# Antibody substitutions against a bacterial cyclophilin-like protein

The target is a bacterial cyclophilin-like domain-containing protein, and the sequence here may represent just one domain.

Target sequence: MKDIILHIGDRKIPAVLNDTVAAKDFETRLPFHTAGYDSGIDYCCTAKEGKSDPNERQAGWKNGDINLAGGWFALLYAGEEGSKAYEDLMIIGRLEDVNDLKGLPKAIEITVTAAD

The site consists mostly of beta strands, with some loops, and mixes aromatic and charged side chains. The binder is an antibody Fv.

Starting design: VH: QVQLVESGGGVVRPGRSLRLSCAASGFTFSSHSMNWVRQAPGKGLEWVAYISLEGILKYYRDSVKGRFTISRDDSKNTLYLQMNSLRTEDTAVYYCARFRVPFSKNPDDDDDVDVWGLGTTVTVSS VL: DIVMTQSPLSLSVTPGEPASISCRSSQSLLYMWYLNMLDWYLQKPGHSPQLLIYLASNRYSGVPDRFSGSGSGTEYTLKISRVEAEDVGVYYCMQGYTNEPTFGQGTKLEIK

Predicted complex (target, then binder):
């Protein structure tokens, strides 16, 4: 488990990486920079795929989960109720409080750093 | 209302440099990623460079990487393309573009507007 | 890079007849289950490109309803139900799946 900070504009949003292969690989890429847009269920940002274990992929999410798969770094904030329909997620961590995303614009740029 | 105006094109010899500018108006420039797209005479559209809204992320097509630098000055609402070591293959009309925000389904929102300039011509010849 | 391949590259159409243009991507442009990140542009002679269709099937503001887009994943189609003289130009598909967008080669539409 690794504490991280998402810097979006002037906001510092705490999150935690899990112990998946993908999360540990992602930790080696910090500071990580990306940009993306509000899709209506997440902020989906571009991200090159890294090392991952296919056995750690899952169907469905909980709101607050962070997905890194398919070329996307996604901050999932809605839609958990029907989310089991979506297979092949790679959840690498989660936001401490999904409400920290409220009020962000449609387009964002994120810098992810280790929390020390 | 939303407008992009390019400038800085011209005729130069190979190996020389030009800086293109794109003046933006009618929208909050700092909230949008920006792109340069070019079109050689009689050819198709070719993406050149991307800059993220805070300017931290910059991407380039392989053929210009190391020679071109995209930048932005949000205090002046201006996008730039610094083009060094120009080659005859760089001859094109260069467009400044703000693509619509992905995933939005409201084309009447200013954030959902797709905007291109009229282009500025760069000719690289000996 | 995501390679976009258009077919045909040139099309000559009698006014009032339909036209169809295909675009294929080297990888899926489908985000999640429903957002196909493929746009269509028209560049009329002497003009900058203008957006026609976004997210594969949505007409941009001011675009006539004779234009329609369809497709998903790696294969997309632009259709013009009845070609008019003002539709002359070059049509491009563009992928917006990444921050490094790429265009198809273009399809030149002319009137017979």
């Amino acid at each position: 488990m690794k504490d991280i900070i998402l810097h979006i504009g002037d906001r510092k949003i705490p999150a935690v990486l899990n112990d998946t292969v993908a999360a540990k690989d992602f930790e080696t890429r910090l500071p990580f920079h990306t940009a993306g847009y509000d899709s209506g269920i997440d902020y989906c940002c571009t991200a090159k795929e890294g090392k991952s274990d296919p056995n750690e992929r899952q169907a469905g999410w909980k709101n607050g989960d962070i997905n890194l798969a398919g070329g996307w770094f996604a901050l999932l904030y809605a839609g958990e109720e029907g989310s089991k329909a979506y297979e092949d997620l790679m959840i690498i961590g989660r936001l401490e409080d999904v409400n920290d995303l409220k009020g962000l614009p449609k387009a964002i740029e994120i810098t992810v750093t280790a929390a020390d | 209302q939303v407008q992009l105006v390019e400038s800085g094109g011209g005729v130069v010899r190979p190996g020389r440099s030009l800086r293109l500018s794109c003046a933006a108006s009618g929208f909050t420039f700092s909230s949008h990623s920006m792109n340069w797209v070019r079109q050689a005479p009689g050819k198709g559209l070719e993406w050149v460079a991307y800059i993220s809204l805070e300017g931290i992320l910059k991407y380039y097509r392989d053929s210009v990487k190391g020679r071109f630098t995209i930048s932005r000055d949000d205090s002046k609402n201006t996008l730039y393309l610094q083009m060094n070591s120009l080659r005859t293959e760089d001859t094109a009309v260069y467009y400044c573009a703000r693509f619509r925000v992905p995933f939005s389904k409201n084309p009447d929102d200013d954030d959902d507007v797709d905007v291109w300039g009229l282009g500025t011509t760069v000719t690289v010849s000996s | 890079d995501i390679v976009m391949t258009q077919s045909p590259l040139s099309l000559s159409v009698t006014p009032g007849e339909p036209a169809s243009i295909s675009c294929r991507s080297s990888q899926s442009l489908l985000y999640m289950w429903y957002l196909n990140m493929l746009d269509w542009y028209l560049q009329k002679p002497g003009h900058s490109p203008q957006l026609l269709i976004y997210l594969a099937s949505n007409r941009y503001s001011g675009v006539p309803d004779r234009f329609s887009g369809s497709g998903s994943g790696t294969e997309y189609t632009l259709k013009i139900s009845r070609v008019e003289a003002e539709d002359v130009g070059v049509y491009y598909c563009m992928q917006g799946y990444t921050n490094e967008p790429t265009f198809g080669q273009g399809t030149k539409l002319e009137i017979k």

Binder residues carry H: for the heavy chain or L: for the light chain, and target residues have no prefix. Numbering is sequential along each chain. Structures and binding outcomes alike come from a model's predictions, and none is measured. Each round makes one substitution in the parent, the best design so far.

## Round 1: H:I56R

H:I56R, in CDR-H2, raises computed binding and gives a new parent. Arginine keeps isoleucine's packing and backbone hydrogen bond with E109 but leaves target H33. Elsewhere, L:Y31 gains contact with D42, and L:W33 with W61. A positive charge near acidic E109 plausibly helps, although no salt bridge appears.

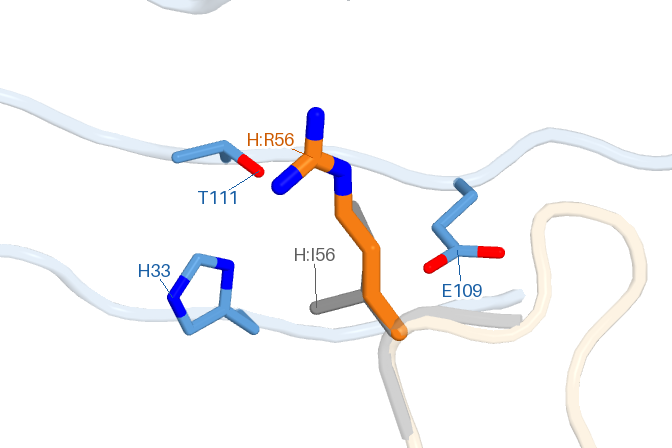
H:I56R with the old side chain gray, the new one orange, and target H33, E109 and T111 blue. Dashes in these pictures mark polar contacts in a single prediction; the description keeps to bonds found in a majority of the models.

## Round 2: L:Y97R

The calculation is indifferent to L:Y97R in CDR-L3, so the parent stays. Arginine still lies against W72 and hydrogen-bonds to the G70 backbone. Tyrosine's hydrogen bond to W72 disappears, as does the L:W33 contact with I41, suggesting that neither is essential.

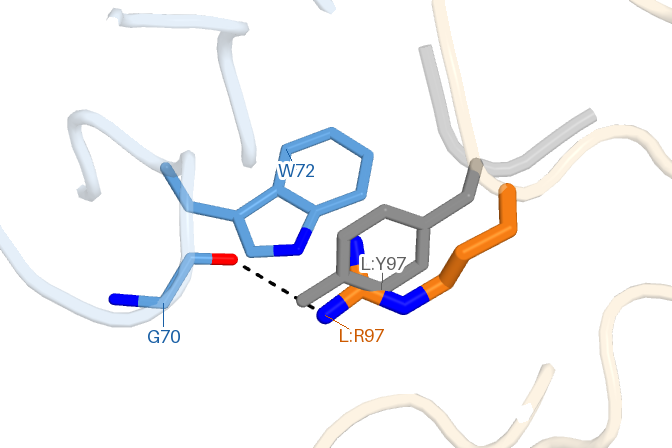
L:Y97R beside target G70 and W72.

## Round 3: H:P102R

With H:P102R in CDR-H3, computed binding goes down, and proline stays. Both side chains rest against Y37. H:S33 gains a hydrogen bond to Y37 and H:F103 reaches W72, while L:Y31 stops packing against D42. These mixed changes do not explain the decline, but proline's rigidity may help shape the loop.

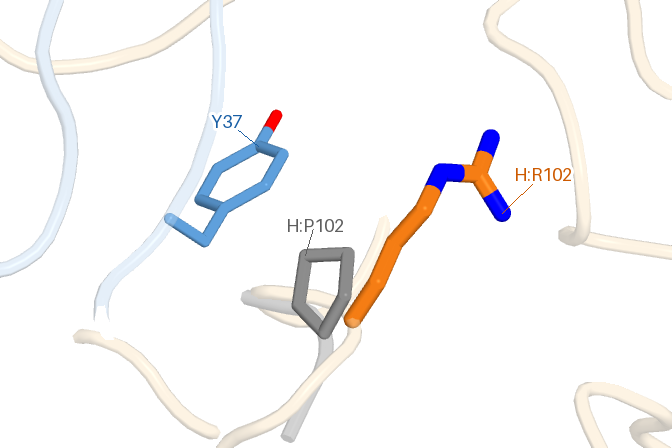
H:P102R beside target Y37.

## Round 4: H:S31T

H:S31T, in CDR-H1, leaves computed binding about level and is not kept. Serine and threonine both only graze A107, so the added methyl group probably has little to meet. A hydrogen bond appears between H:S33 and Y37 without evident benefit.

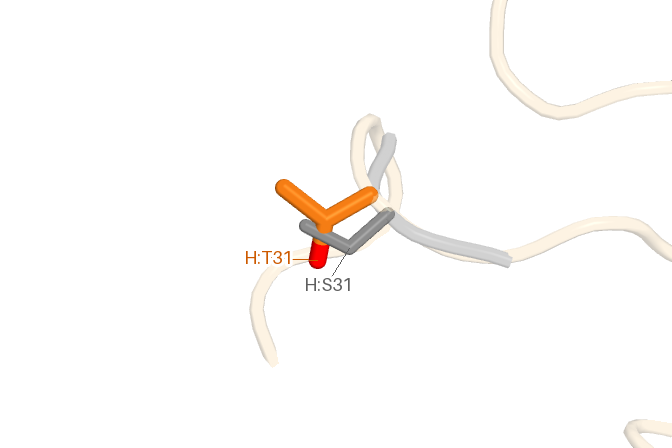
H:S31T, with no target residue near enough to draw.

## Round 5: H:D112W

Computed binding hardly moves with H:D112W in CDR-H3, and the parent stands. Aspartate's salt bridge to K106 gives way to tryptophan packing against K106 and A107. The added surface may compensate for the lost charge pair.

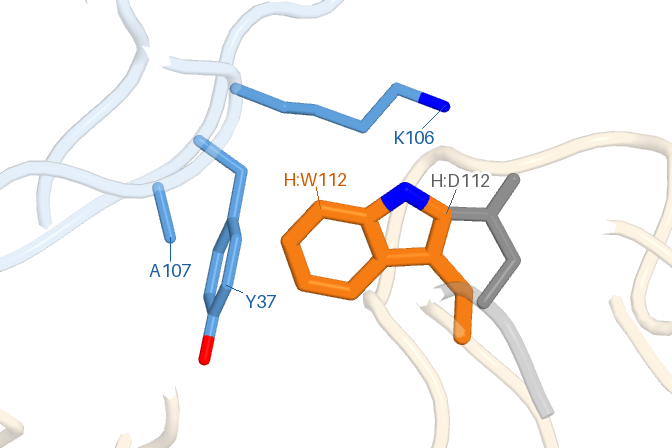
H:D112W with target Y37, K106 and A107.

## Round 6: H:V101N

The calculation favors H:V101N in CDR-H3, and it joins H:I56R in the parent. Asparagine sits against Y37 as valine does, and H:S33 gains a hydrogen bond to that tyrosine. Meanwhile, L:Y31 loses its packing with D42, and L:W33 with I41 and W61. A polar amide may suit this spot better, but the contacts offer no clear explanation.

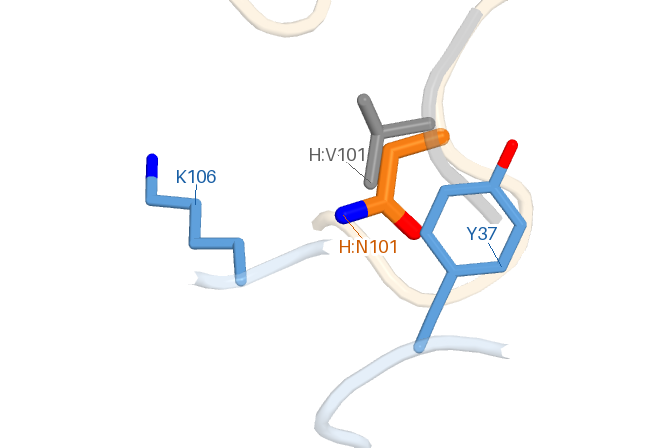
H:V101N with target Y37 and K106.

## Round 7: H:P102V

Computed binding falls sharply with H:P102V, which is dropped. Proline nestles against Y37, whereas valine only brushes it. Since arginine keeps that contact and is also disfavored, proline probably contributes backbone shape as well as packing.

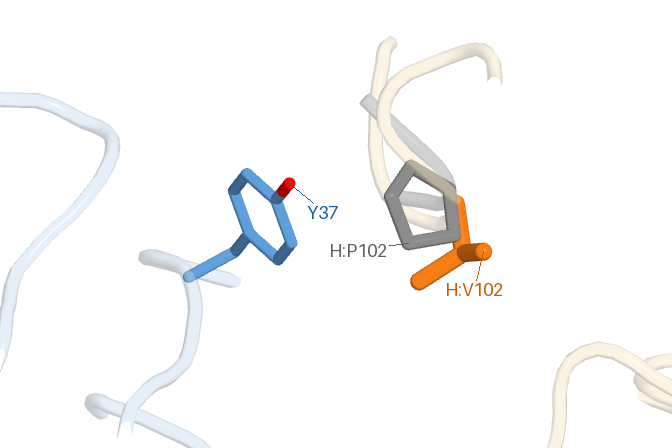
H:P102V beside target Y37.

## Round 8: L:M37L

The framework substitution L:M37L is neutral in the calculation, so methionine remains. Either hydrophobic side chain can lie against W72. Elsewhere, H:R56 shifts its packing from E109 to target H33, H:N101 hydrogen-bonds to the D38 backbone, and L:W33 regains W61, with no clear net effect.

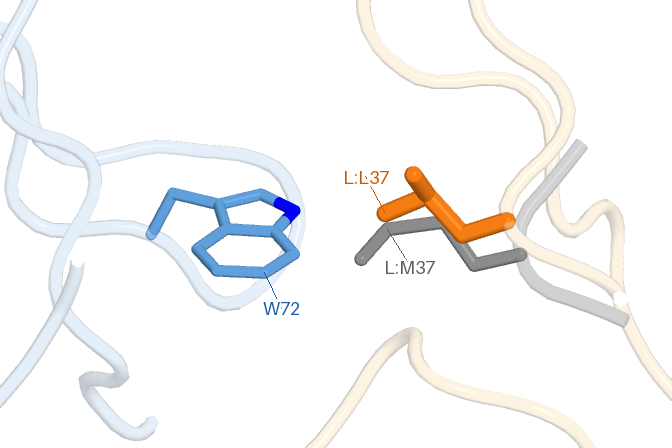
L:M37L beside target W72.

## Round 9: H:S33H

Computed binding goes up with H:S33H in CDR-H1, and the parent takes it on. Serine offers a hydrogen bond to Y37. Histidine instead fits against Y37 and A107 and hydrogen-bonds to the backbones of G36 and I108. Its larger, polar ring thus links separate target strands, a likely source of the gain.

H:N101 and L:N99 also gain hydrogen bonds to the backbones of D38 and A35, respectively, while H:R56 moves its packing from E109 to target H33.

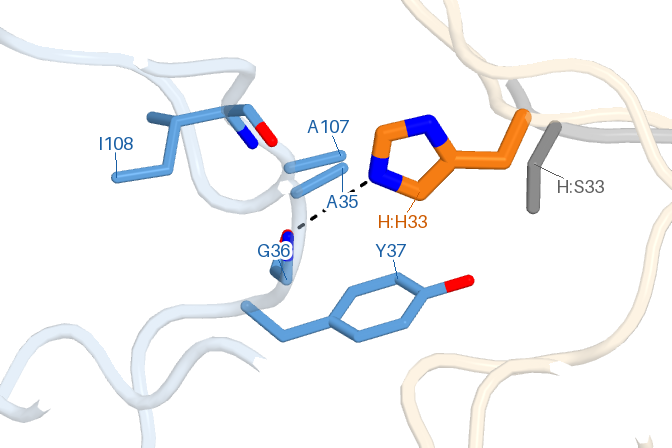
H:S33H among target A35, G36, Y37, A107 and I108.

## Round 10: H:P102R

Made in the updated parent, H:P102R is again disfavored by the calculation and set aside. Contact with Y37 survives, but L:N99 loses its hydrogen bond to the A35 backbone. The repeat supports a structural role for proline.

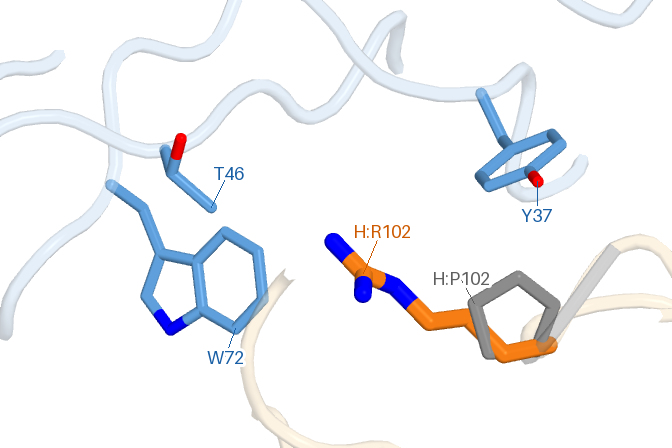
H:P102R with target Y37, T46 and W72.

## Round 11: H:L57D

H:L57D, in CDR-H2, sends computed binding steeply down, so leucine stays. Leucine spans target H33, T34 and A35, while aspartate reaches only T34. Losing nonpolar coverage of this strand, and putting a charge in its place, probably accounts for the cost.

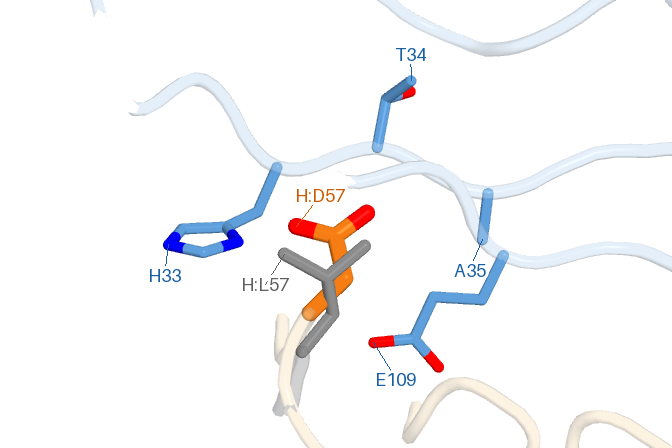
H:L57D with target H33, T34, A35 and E109.

## Round 12: H:G55E

The calculation disfavors H:G55E in CDR-H2, leaving the parent unchanged. Both residues make only marginal contact with E109, so the contacts say little. Charge repulsion may contribute, or the loop may need a backbone conformation that glycine adopts most easily.

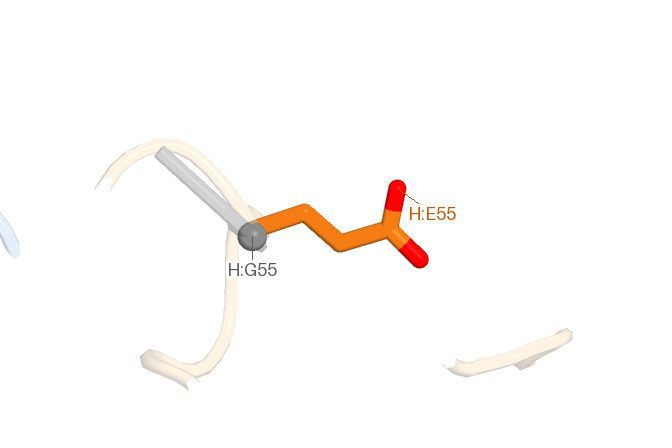
H:G55E, with no target residue close enough to show.

## Round 13: H:H33A

H:H33A lowers computed binding, and histidine is retained. Alanine has no lasting contact with the target, giving up the hydrogen bonds to G36 and I108 and the packing with Y37 and A107. The bonds from H:N101 to D38 and L:N99 to A35 vanish too, suggesting that histidine helps seat neighboring loops.

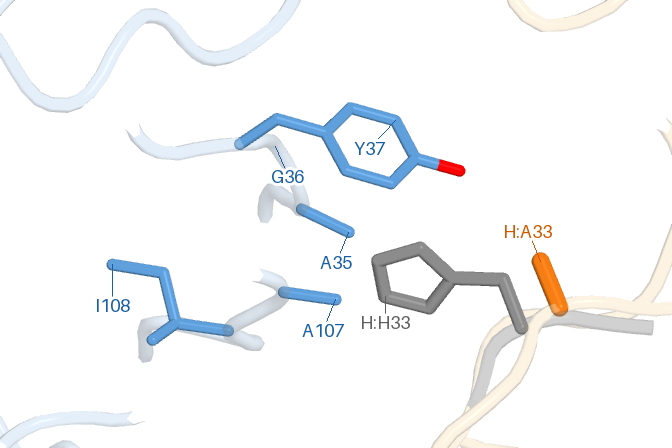
H:H33A with target A35, G36, Y37, A107 and I108.

## Round 14: H:G55I

With H:G55I, computed binding declines, so glycine remains. Isoleucine turns a glancing contact with E109 into packing and a backbone hydrogen bond, and L:M32 reaches L89. However, H:L53 loses A107, and H:E54 draws away from E109. With both an acidic and a nonpolar replacement disfavored, glycine's small size or backbone freedom is a likelier explanation than charge alone.

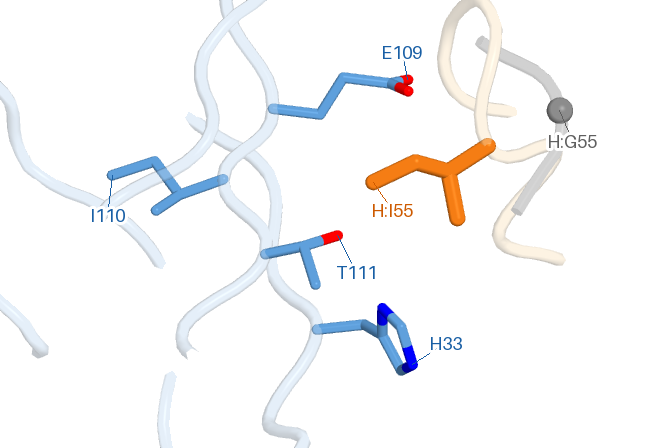
H:G55I with target H33, E109, I110 and T111.

## Round 15: L:Y31N

L:Y31N, in CDR-L1, is disfavored by the calculation and discarded. Tyrosine hydrogen-bonds to D42 and lies against C44 and W72, while the shorter asparagine keeps only W72.

Some contacts form elsewhere, including L:M32 with W72 and H:F103 with D38. Others break: H:L53 with E109, H:N101 with D38, and H:F103 with W72. Tyrosine's long ring and polar tip seem well matched to this mixed patch.

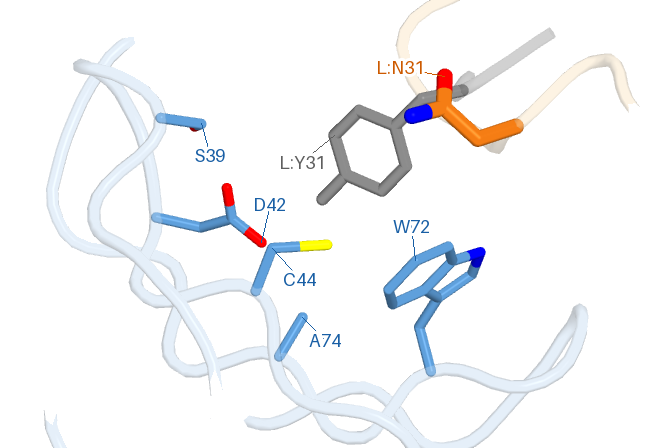
L:Y31N among target S39, D42, C44, W72 and A74.

## Round 16: H:E54T

Computed binding holds steady with H:E54T in CDR-H2, and it is not carried forward. Threonine removes a negative charge near E109 and adds a hydrogen bond to it, while keeping the packing and backbone bond. H:R56 loses its own backbone bond to E109, which may cancel the benefit.

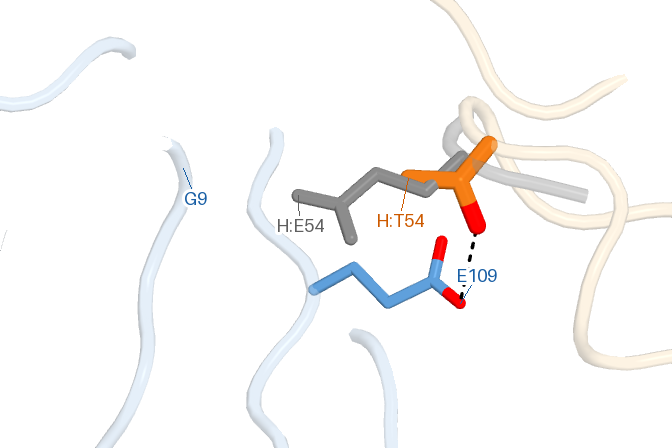
H:E54T with target G9 and E109.

## Round 17: L:M37F

L:M37F brings computed binding down, and the parent is kept. Methionine only skims W72 in this parent, whereas phenylalanine presses against it. Yet H:F103 loses W72, H:L53 loses E109, and H:N101 loses its bond to D38. Because leucine is tolerated, the bulkier, rigid ring may be crowding its neighbors.

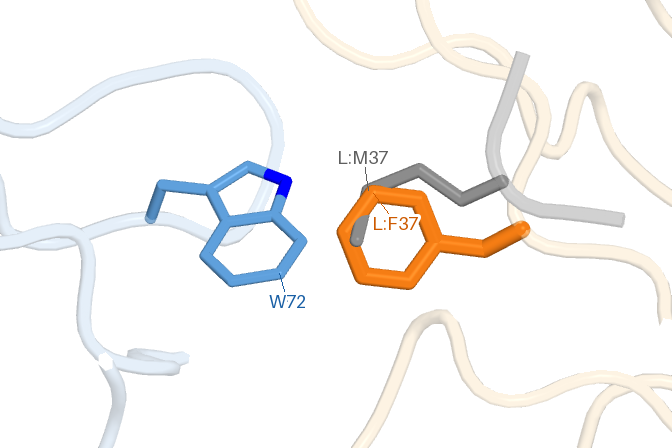
L:M37F beside target W72.

## The resulting design: H:I56R, H:V101N and H:S33H

The best design in the series is the parent from round 9, carrying H:I56R, H:V101N and H:S33H. The calculation strongly favors it over the start, and its interface is predicted with confidence.

Final design: VH: QVQLVESGGGVVRPGRSLRLSCAASGFTFSSHHMNWVRQAPGKGLEWVAYISLEGRLKYYRDSVKGRFTISRDDSKNTLYLQMNSLRTEDTAVYYCARFRNPFSKNPDDDDDVDVWGLGTTVTVSS VL: DIVMTQSPLSLSVTPGEPASISCRSSQSLLYMWYLNMLDWYLQKPGHSPQLLIYLASNRYSGVPDRFSGSGSGTEYTLKISRVEAEDVGVYYCMQGYTNEPTFGQGTKLEIK

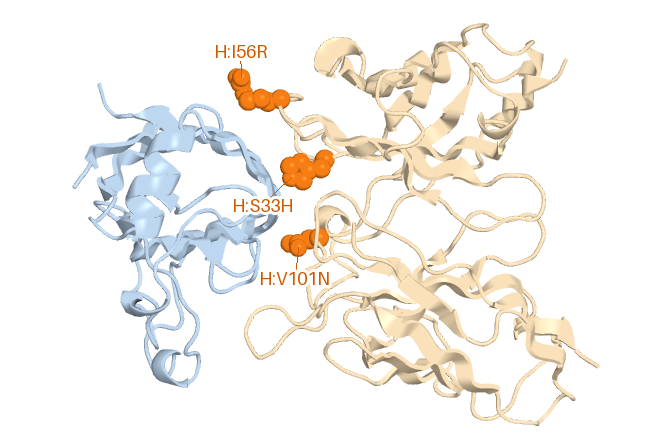
The whole complex, with the target pale blue, the binder pale orange, and side chains that differ from the start as orange spheres.

## What this target wants from a binder

Around Y37, the predictions favor polar side chains that pack while hydrogen-bonding to the target's backbone: histidine at H:33 and asparagine at H:101, with proline at H:102. Near E109 and target H33 through A35, they favor glycine at H:55, arginine at H:56 and hydrophobic leucine at H:57. At the patch formed by D42, C44 and W72, they favor tyrosine at L:31. H:F103 also lies against Y37 and W72, though no substitution tests it directly.

The calculation tolerates threonine at H:31 or H:54, tryptophan at H:112, leucine at L:37 and arginine at L:97. It argues against replacing H:P102 or H:G55, shrinking H:H33 or L:Y31, putting aspartate at H:57, or placing phenylalanine at L:37. An added contact at one position does not ensure better predicted binding, so check what its neighbors give up.